Antibody design against pig macrophage migration inhibitory factor

The target is macrophage migration inhibitory factor, an inflammatory cytokine, here from the pig.

Target sequence: MPMFVVNTNVPRASVPDGFLSELTQQLVQAMGKPAQYIAVHVVPDQLMAFGGSSEPCALCSLHSIGKIGGAQNRSYSKLLCGLLAERLRISPDRIYINYYDMNAANVGWNGSTFA

The site combines helical stretches of the target, spanning G18 to Q26 and K78 to R87, with loops carrying P16, S54 to P56 and R89 to D93. The binder is an antibody Fv, numbered sequentially along each chain.

Starting design: VH: EVKLHQSGAELVNPGASVKISCKAPGYDPTMPYTEWVKQRPGHGLEWIGEIDDVYGTTNYNEKFKDKATFTADTSSNTAYMQLSSLTSDDSAVYYCAKSRFGYWGQGTTVTVSS VL: DIELTQSPSSMYASLGERVTITCKASQDVRRWLNWFQQKPGKSPKTLIYHASLLMDGVPSRFSGSGSGQDYSLIISSLEFEDMGIYYCLQSYKSPSTFGGGTKLELK

The predicted pose of the binder on its target:
Amino acid sequence: MPMFVVNTNVPRASVPDGFLSELTQQLVQAMGKPAQYIAVHVVPDQLMAFGGSSEPCALCSLHSIGKIGGAQNRSYSKLLCGLLAERLRISPDRIYINYYDMNAANVGWNGSTFA
Amino acid sequence: EVKLHQSGAELVNPGASVKISCKAPGYDPTMPYTEWVKQRPGHGLEWIGEIDDVYGTTNYNEKFKDKATFTADTSSNTAYMQLSSLTSDDSAVYYCAKSRFGYWGQGTTVTVSS
Amino acid sequence: DIELTQSPSSMYASLGERVTITCKASQDVRRWLNWFQQKPGKSPKTLIYHASLLMDGVPSRFSGSGSGQDYSLIISSLEFEDMGIYYCLQSYKSPSTFGGGTKLELK
Repeated sequence: MPMFVVNTNVPRASVPDGFLSELTQQLVQAMGKPAQYIAVHVVPDQLMAFGGSSEPCALCSLHSIGKIGGAQNRSYSKLLCGLLAERLRISPDRIYINYYDMNAANVGWNGSTFA
Repeated sequence: EVKLHQSGAELVNPGASVKISCKAPGYDPTMPYTEWVKQRPGHGLEWIGEIDDVYGTTNYNEKFKDKATFTADTSSNTAYMQLSSLTSDDSAVYYCAKSRFGYWGQGTTVTVSS
Repeated sequence: DIELTQSPSSMYASLGERVTITCKASQDVRRWLNWFQQKPGKSPKTLIYHASLLMDGVPSRFSGSGSGQDYSLIISSLEFEDMGIYYCLQSYKSPSTFGGGTKLELK
């Protein structure tokens, strides 16, 4: 059930056509979760500031049932900040990613929960 | 430290082609682009272009679009630049770089005989 | 193409001296500006990326600053190993372009 959301002030035209697929595959590798249960959402063209500046930035979240923790999150931050920097030209020091370890009972899918 | 290894020096005849390799130590999804740079005394450094090693898409400096061709082999973590129709103006040191010029190869000297 | 003009083209400095090298871009490069060092017969070594971020393993005496069109590389206390040629480079707009270099020599 990984859900990764990127909110950014980067223009839609600057988002590569293959970026959603790339994020999905990298999350498969990093988290060991099947691609069919990974959801990725990139939200460009947003009105945003980071440190009082409107230069490129991103506010992100990663929700998952398990696979969230101190050492894992540092690894995810390196991967995801690196991808955002290379593909969207966002400096890593202007990216926040919030990590959420979800209880299976609190995630709905296919008319039920993962509990 | 990322260490990029380029193929060895080339001595070639005018009109020939040469293919330079750039091998990364392993796959890193945060470094998908390989940049290529030419350096000659008196001409400084010139960006030749880049290839997205993952998708194979290329972006060439207009000056070099008829001179250079980029390819990449993801199974070997190696990018290639082929230089065609060589002339004395192509004699230079050629560098690859990754991570938007964060890491550089050791350089490949190409000498086109007169 | 975005032109990068470095100043000075060459300089002499003493060990322990504070050194400043500047790079002026012909248009705003939005801090997508790197600094790298090249020693004779050696490959480039990047010191600073995105105007002010230090590459891993680069001594903290190196720093970068600037925005818009005006950027600086600073060596707070010159060491013998810092001799070489320093270049700026912009990767904001294609084609990426390079400064003419600054040759730094020890007295």

However plausible they look, all the structures and binding effects here are predictions, not measurements. Each variant is made from the running best, initially the starting design.

The predicted effect of heavy-chain S99K is better target engagement, and this variant becomes the running best. In CDR-H3, serine only grazes target E86, while lysine grazes both E86 and G82. A positive charge near the glutamate may help, but no salt bridge appears.

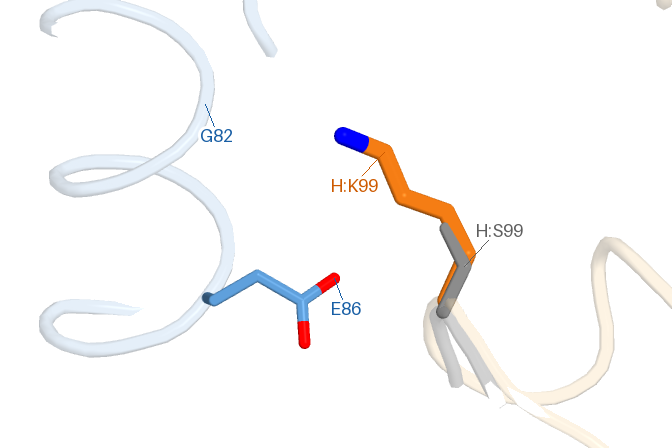
Heavy-chain S99K near target G82 and E86, with the old side chain gray, the new one orange and target residues blue. Dashes in these pictures mark polar contacts in a single prediction; some don't hold up in repeat predictions, and the text doesn't count them.

The variant with heavy-chain M31F, P32L and K99G is predicted to perform worse than the running best. In CDR-H1, position 31 makes no lasting contact either way, and leucine covers target E86 and R87 as proline does. Glycine removes the charge near E86. Heavy-chain P29 shifts and T30 loses target L79 and G82, suggesting a disturbed loop.

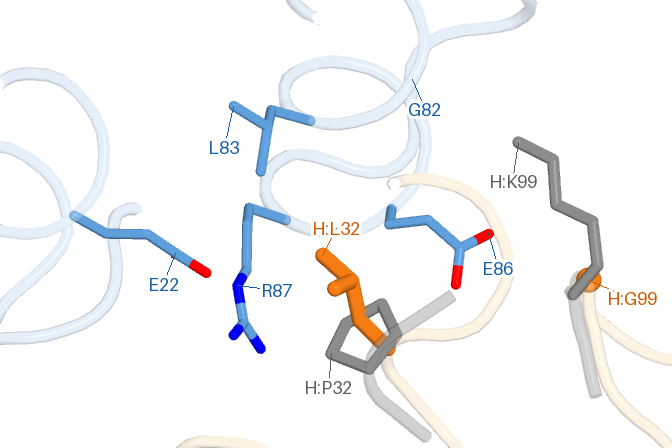
Heavy-chain P32L and K99G with target E22, G82, L83, E86 and R87.

With light-chain S91M and Y92W, predicted affinity stays about where it was, and neither mutation is kept. In CDR-L3, methionine retains the backbone hydrogen bond to target R89 but loses serine's other bond to it. Tryptophan adds packing and a backbone bond to R89 where tyrosine only brushes it. Gains and losses may cancel.

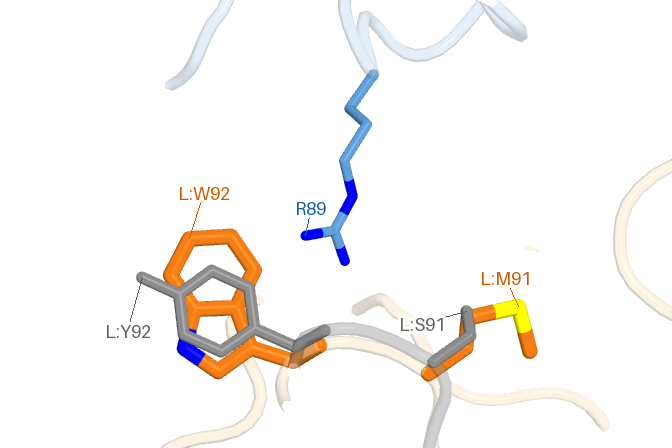
Light-chain S91M and Y92W beside target R89.

Following light-chain W32I and H50Y, the binder is expected to bind more strongly, and both mutations carry forward. Isoleucine in CDR-L1 keeps tryptophan's contact with target R89 but gives up I90. In CDR-L2, tyrosine trades histidine's hydrogen bond to target S91 for one to the A85 backbone, and lies along R89 through P92. This broader coverage plausibly helps, though the two mutations are not separated here.

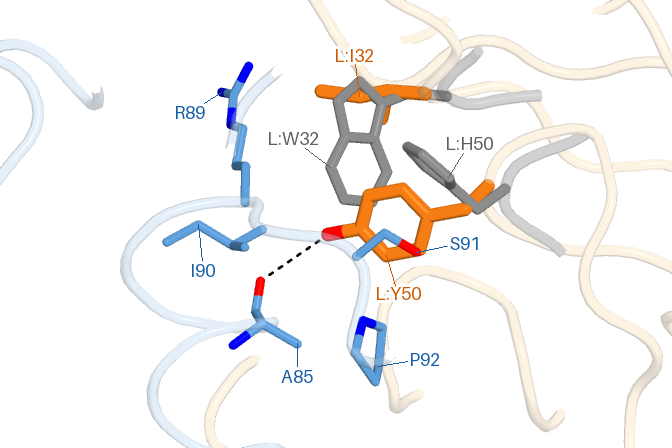
Light-chain H50Y and W32I with target A85, R89, I90, S91 and P92.

Heavy-chain D52V gives a far weaker predicted hit than the running best. The CDR-H2 aspartate forms a salt bridge with target R87, which valine cannot, and the variant has no reliable bound structure. As the only mutation, it points to this charge pair as an anchor.

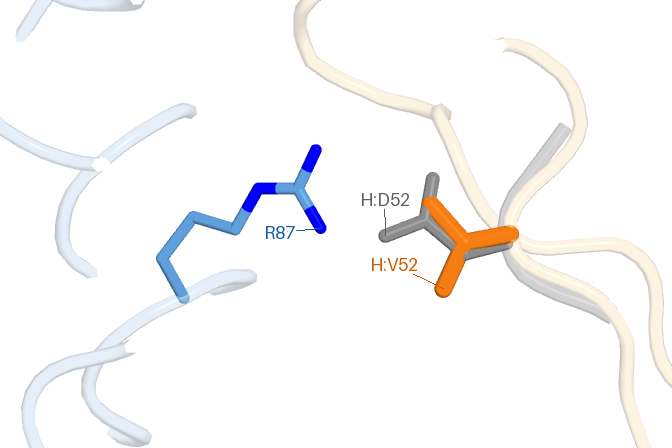
Heavy-chain D52V, laid onto the earlier design's pose, beside target R87.

Heavy-chain Y33F leaves modelled engagement about the same and is not kept. Removing the hydroxyl in CDR-H1 costs a hydrogen bond to target R87, while heavy-chain Y55 gains packing on target G18 and E22 and a bond to E22. The lost bond seems dispensable or compensated.

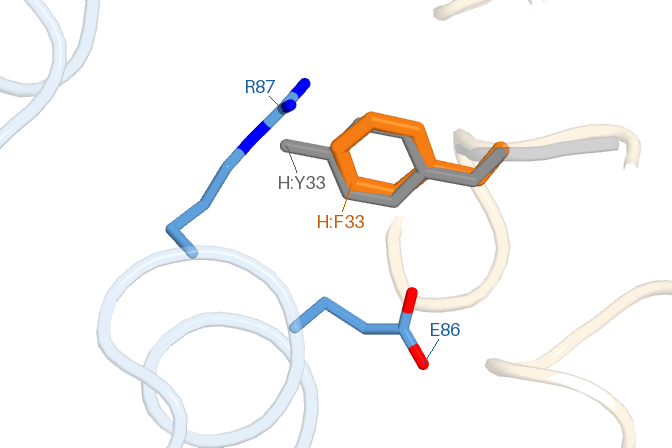
Heavy-chain Y33F near target E86 and R87.

The variant with heavy-chain R100K and light-chain R31H performs worse than the running best in prediction. Heavy-chain R100 bonds to the backbone of target E86, despite the like charge of R89 nearby, whereas lysine hardly reaches E86. Light-chain position 31 still rests on target E55, but histidine offers less positive charge. Either change could be costly.

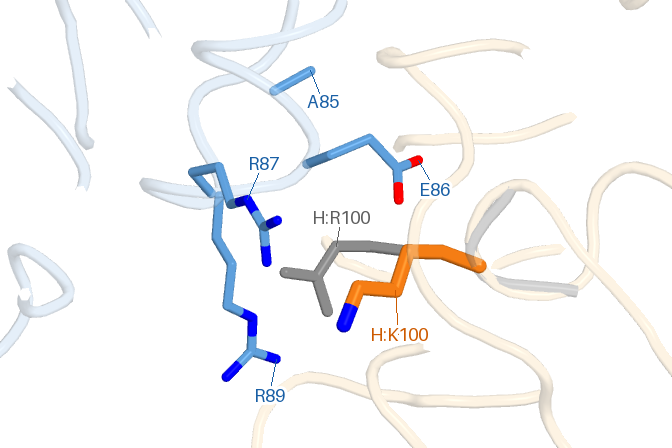
Heavy-chain R100K with target A85, E86, R87 and R89.

With heavy-chain Y27T and light-chain Y50I, predicted affinity falls sharply. The first tyrosine hydrogen-bonds to target Q26, and the second to the A85 backbone while covering R89 through P92. Both replacements are shorter and lack a ring, but without a trustworthy pose the loss cannot be apportioned.

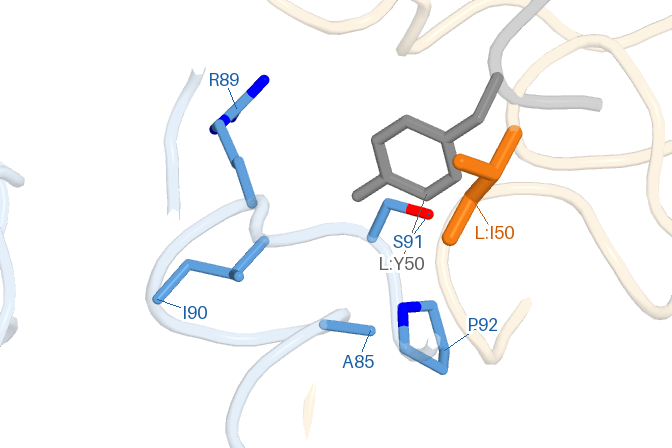
Light-chain Y50I with target A85, R89, I90, S91 and P92.

Following heavy-chain T30A, Y33T and V54L, predicted binding is much weaker. These mutations shrink the residue lying on target L79 and G82, remove the tyrosine bonded to R87, and enlarge a CDR-H2 residue at the edge of R87. No dependable complex emerges to show which matters.

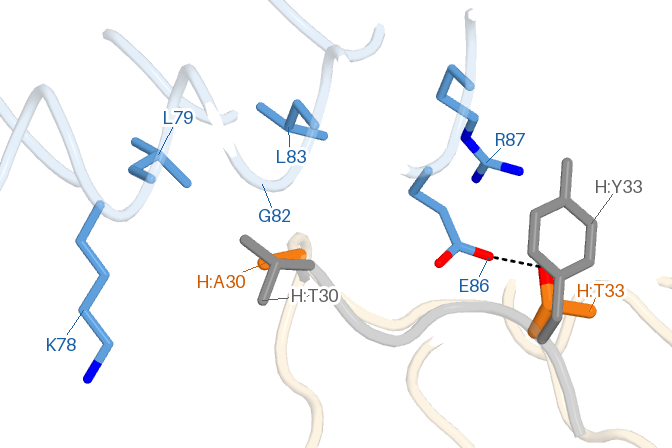
Heavy-chain T30A and Y33T with target K78, L79, G82, L83, E86 and R87.

Heavy-chain T30N and Y33F with light-chain Y92F make a weaker predicted hit. Asparagine gains hydrogen bonds to the target backbone at K78 and L83 but loses threonine's packing on L79. The phenylalanines lose bonds to target R87 and R89, respectively. Since Y33F alone is neutral, suspicion falls on the other two mutations. New hydrogen bonds do not guarantee improvement.

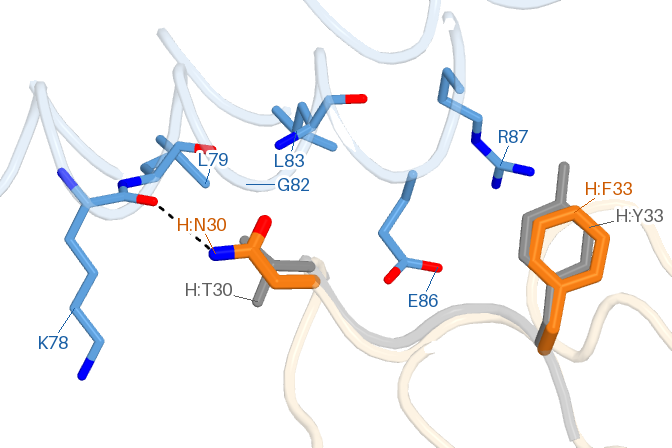
Heavy-chain T30N and Y33F with target K78, L79, G82, L83, E86 and R87.

The computed effect of heavy-chain P29Y and V54Q with light-chain Y92A is greatly reduced engagement. Tyrosine keeps proline's packing on target Q26 and L79, and glutamine only skims E22 and R87. Alanine loses the backbone bond to target R89, and heavy-chain Y27 loses its bond to Q26. These modest changes do not fully explain so large a drop.

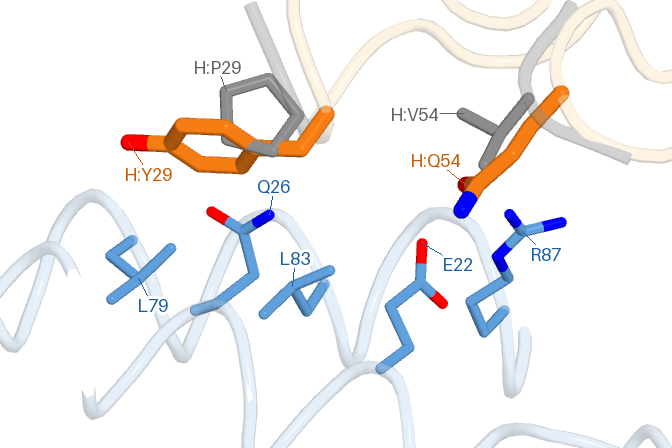
Heavy-chain P29Y and V54Q with target E22, Q26, L79, L83 and R87.

The variant with heavy-chain P29S and R100N and light-chain S91A is predicted to perform far worse. It replaces the proline against target Q26 and L79, the arginine bonded to E86, and a serine grazing R89. Losing a rigid ring and a long reach together may be too much, but the pose is too uncertain to tell.

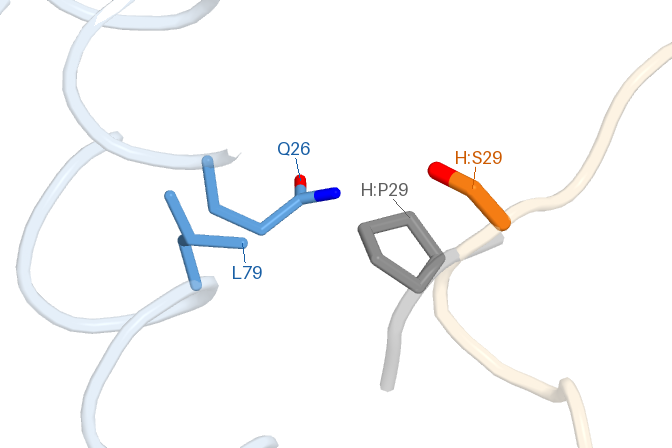
Heavy-chain P29S, laid onto the earlier design's pose, near target Q26 and L79.

With heavy-chain Y27N and R100H and light-chain S52R, predicted affinity rises, giving a new running best. Asparagine abandons tyrosine's bond to target Q26, so that bond is apparently not essential. Histidine bonds to target E86 and packs against E86 and R89 without arginine's like charge. In CDR-L2, arginine forms a salt bridge with target D93 where serine has no lasting contact, and neighbouring light-chain L53 gains target P92. The credit belongs to the set.

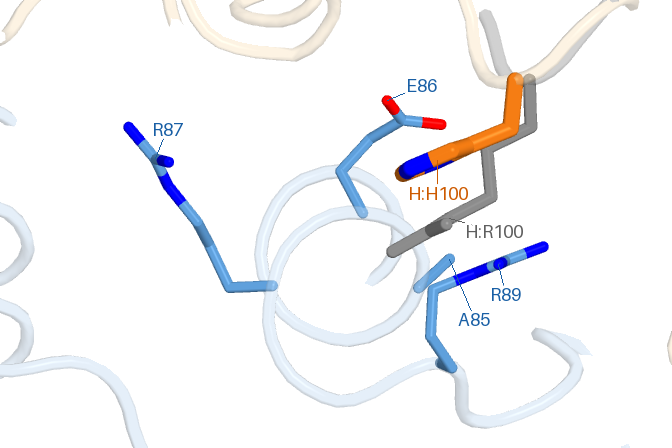
Heavy-chain R100H with target A85, E86, R87 and R89.

Following heavy-chain H100R and light-chain I32W, the binder is modelled to bind more weakly. Arginine makes a salt bridge with target E86 but again sits close to positive R89. Tryptophan regains target I90, while adjacent light-chain R31 loses its packing and salt bridge with target E55. The bulky ring may displace its neighbour.

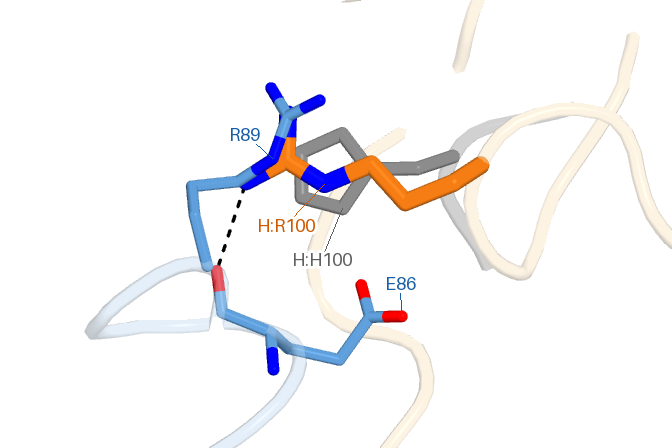
Heavy-chain H100R beside target E86 and R89.

Heavy-chain Y33W and K99T with light-chain R52K give a far weaker predicted hit, with no credible pose. The mutations enlarge the ring against target R87, remove the charge near E86, and shorten the side chain paired with D93. Crowding or poorer charge pairing could be responsible.

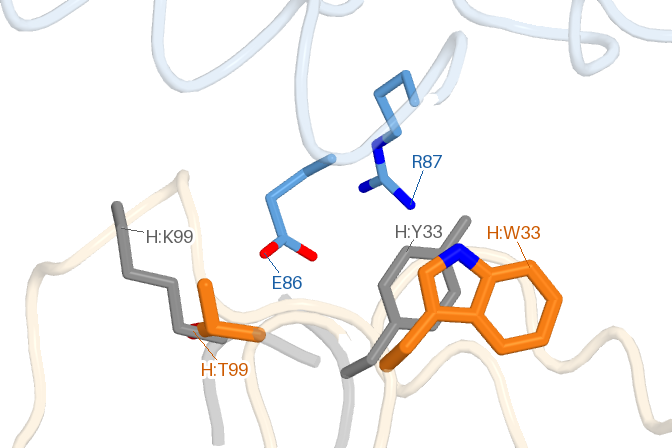
Heavy-chain Y33W and K99T near target E86 and R87.

Heavy-chain Y33I improves predicted engagement and joins the running best. Isoleucine gives up tyrosine's bond and packing with target R87, only brushing it and E86. Heavy-chain Y55 gains packing on target P16 and G18 and a bond to E22. A smaller neighbour may let Y55 settle, though the neutral Y33F brings some of the same contacts, so this is at most a partial explanation.

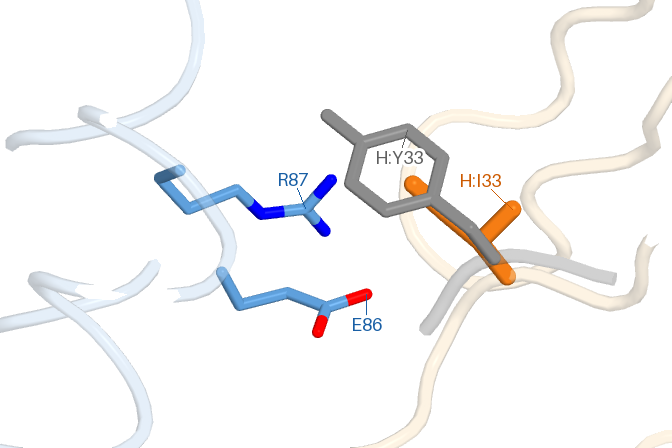
Heavy-chain Y33I near target E86 and R87.

The variant with heavy-chain V54D and H100D and light-chain Y50M performs far worse in prediction. Heavy-chain D54 loses valine's slight contact with target E22 and R87, and D100 loses histidine's packing and its bond to the E86 backbone. Both bring negative charge toward target glutamates. Methionine retains only target R89 and S91, without tyrosine's hydrogen bonds, and heavy-chain Y55 also loses contacts.

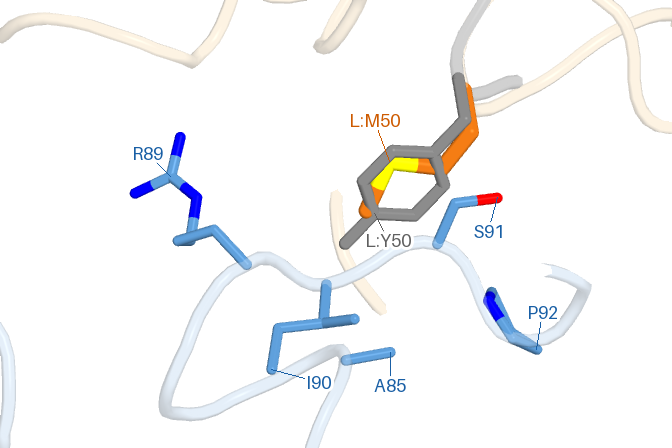
Light-chain Y50M with target A85, R89, I90, S91 and P92.

With heavy-chain H100R alone, predicted affinity stays about where it was, and histidine remains. Arginine keeps the same packing and the bond to the target E86 backbone, and its added salt bridge with E86 may be offset by repulsion from R89. This suggests that light-chain I32W drives the earlier paired loss, although the background now differs at heavy-chain position 33.

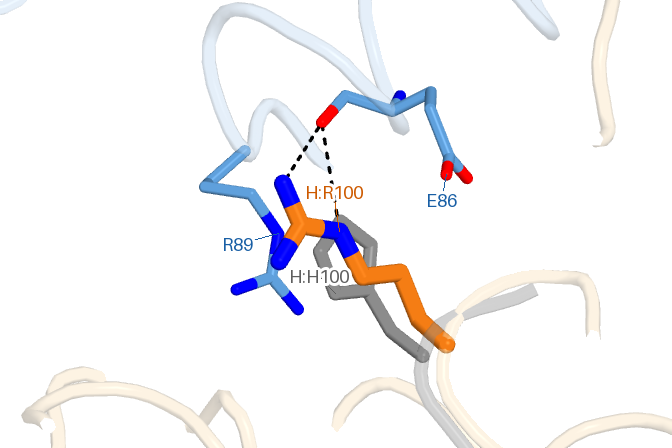
Heavy-chain H100R beside target E86 and R89.

The overall best carries heavy-chain Y27N, Y33I, S99K and R100H and light-chain W32I, H50Y and S52R. It has a confidently modelled interface and is predicted to bind far better than the start.

Final design: VH: EVKLHQSGAELVNPGASVKISCKAPGNDPTMPITEWVKQRPGHGLEWIGEIDDVYGTTNYNEKFKDKATFTADTSSNTAYMQLSSLTSDDSAVYYCAKKHFGYWGQGTTVTVSS VL: DIELTQSPSSMYASLGERVTITCKASQDVRRILNWFQQKPGKSPKTLIYYARLLMDGVPSRFSGSGSGQDYSLIISSLEFEDMGIYYCLQSYKSPSTFGGGTKLELK

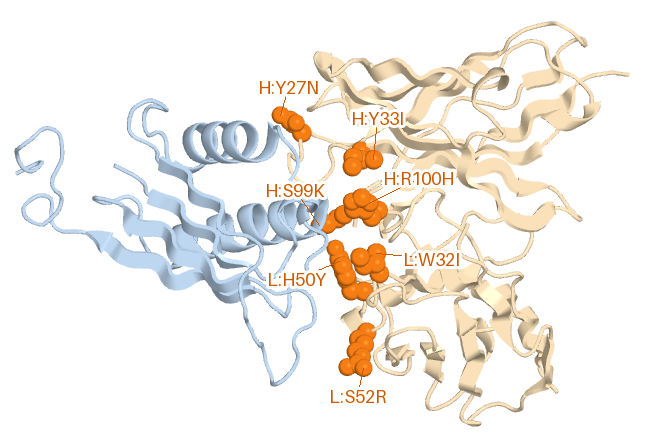
The whole final complex, with the target pale blue, the binder pale orange and side chains that differ from the start as orange spheres.

The predictions favor a binder built around target E86, R87 and R89. The clearest requirement is an acid at heavy-chain 52 to pair with R87. Heavy-chain Y55 also bonds to R87 and reaches across to P16, G18 and E22, while heavy-chain 33 does best with isoleucine among the residues tried. Near E86, the predictions favor lysine at heavy-chain 99 and either histidine or arginine at 100. Heavy-chain P29, T30 and P32 supply compact packing against the helices.

On the light chain, the favored set is tyrosine at 50 to cover target A85 and R89 through P92, isoleucine at 32 and serine at 91 against R89, and arginine at 31 to pair with E55. Light-chain R52 belongs to an improving set, but its salt bridge with target D93 is not among the final contacts, where light-chain L53 covers P92 and D93.

Above all, the predictions argue against removing the acid opposite target R87. Less certainly, because the mutations come in groups, they disfavor tryptophan at light-chain 32, losing the ring at light-chain 50, acids beside the target's glutamates, and replacing heavy-chain P29, T30 or P32.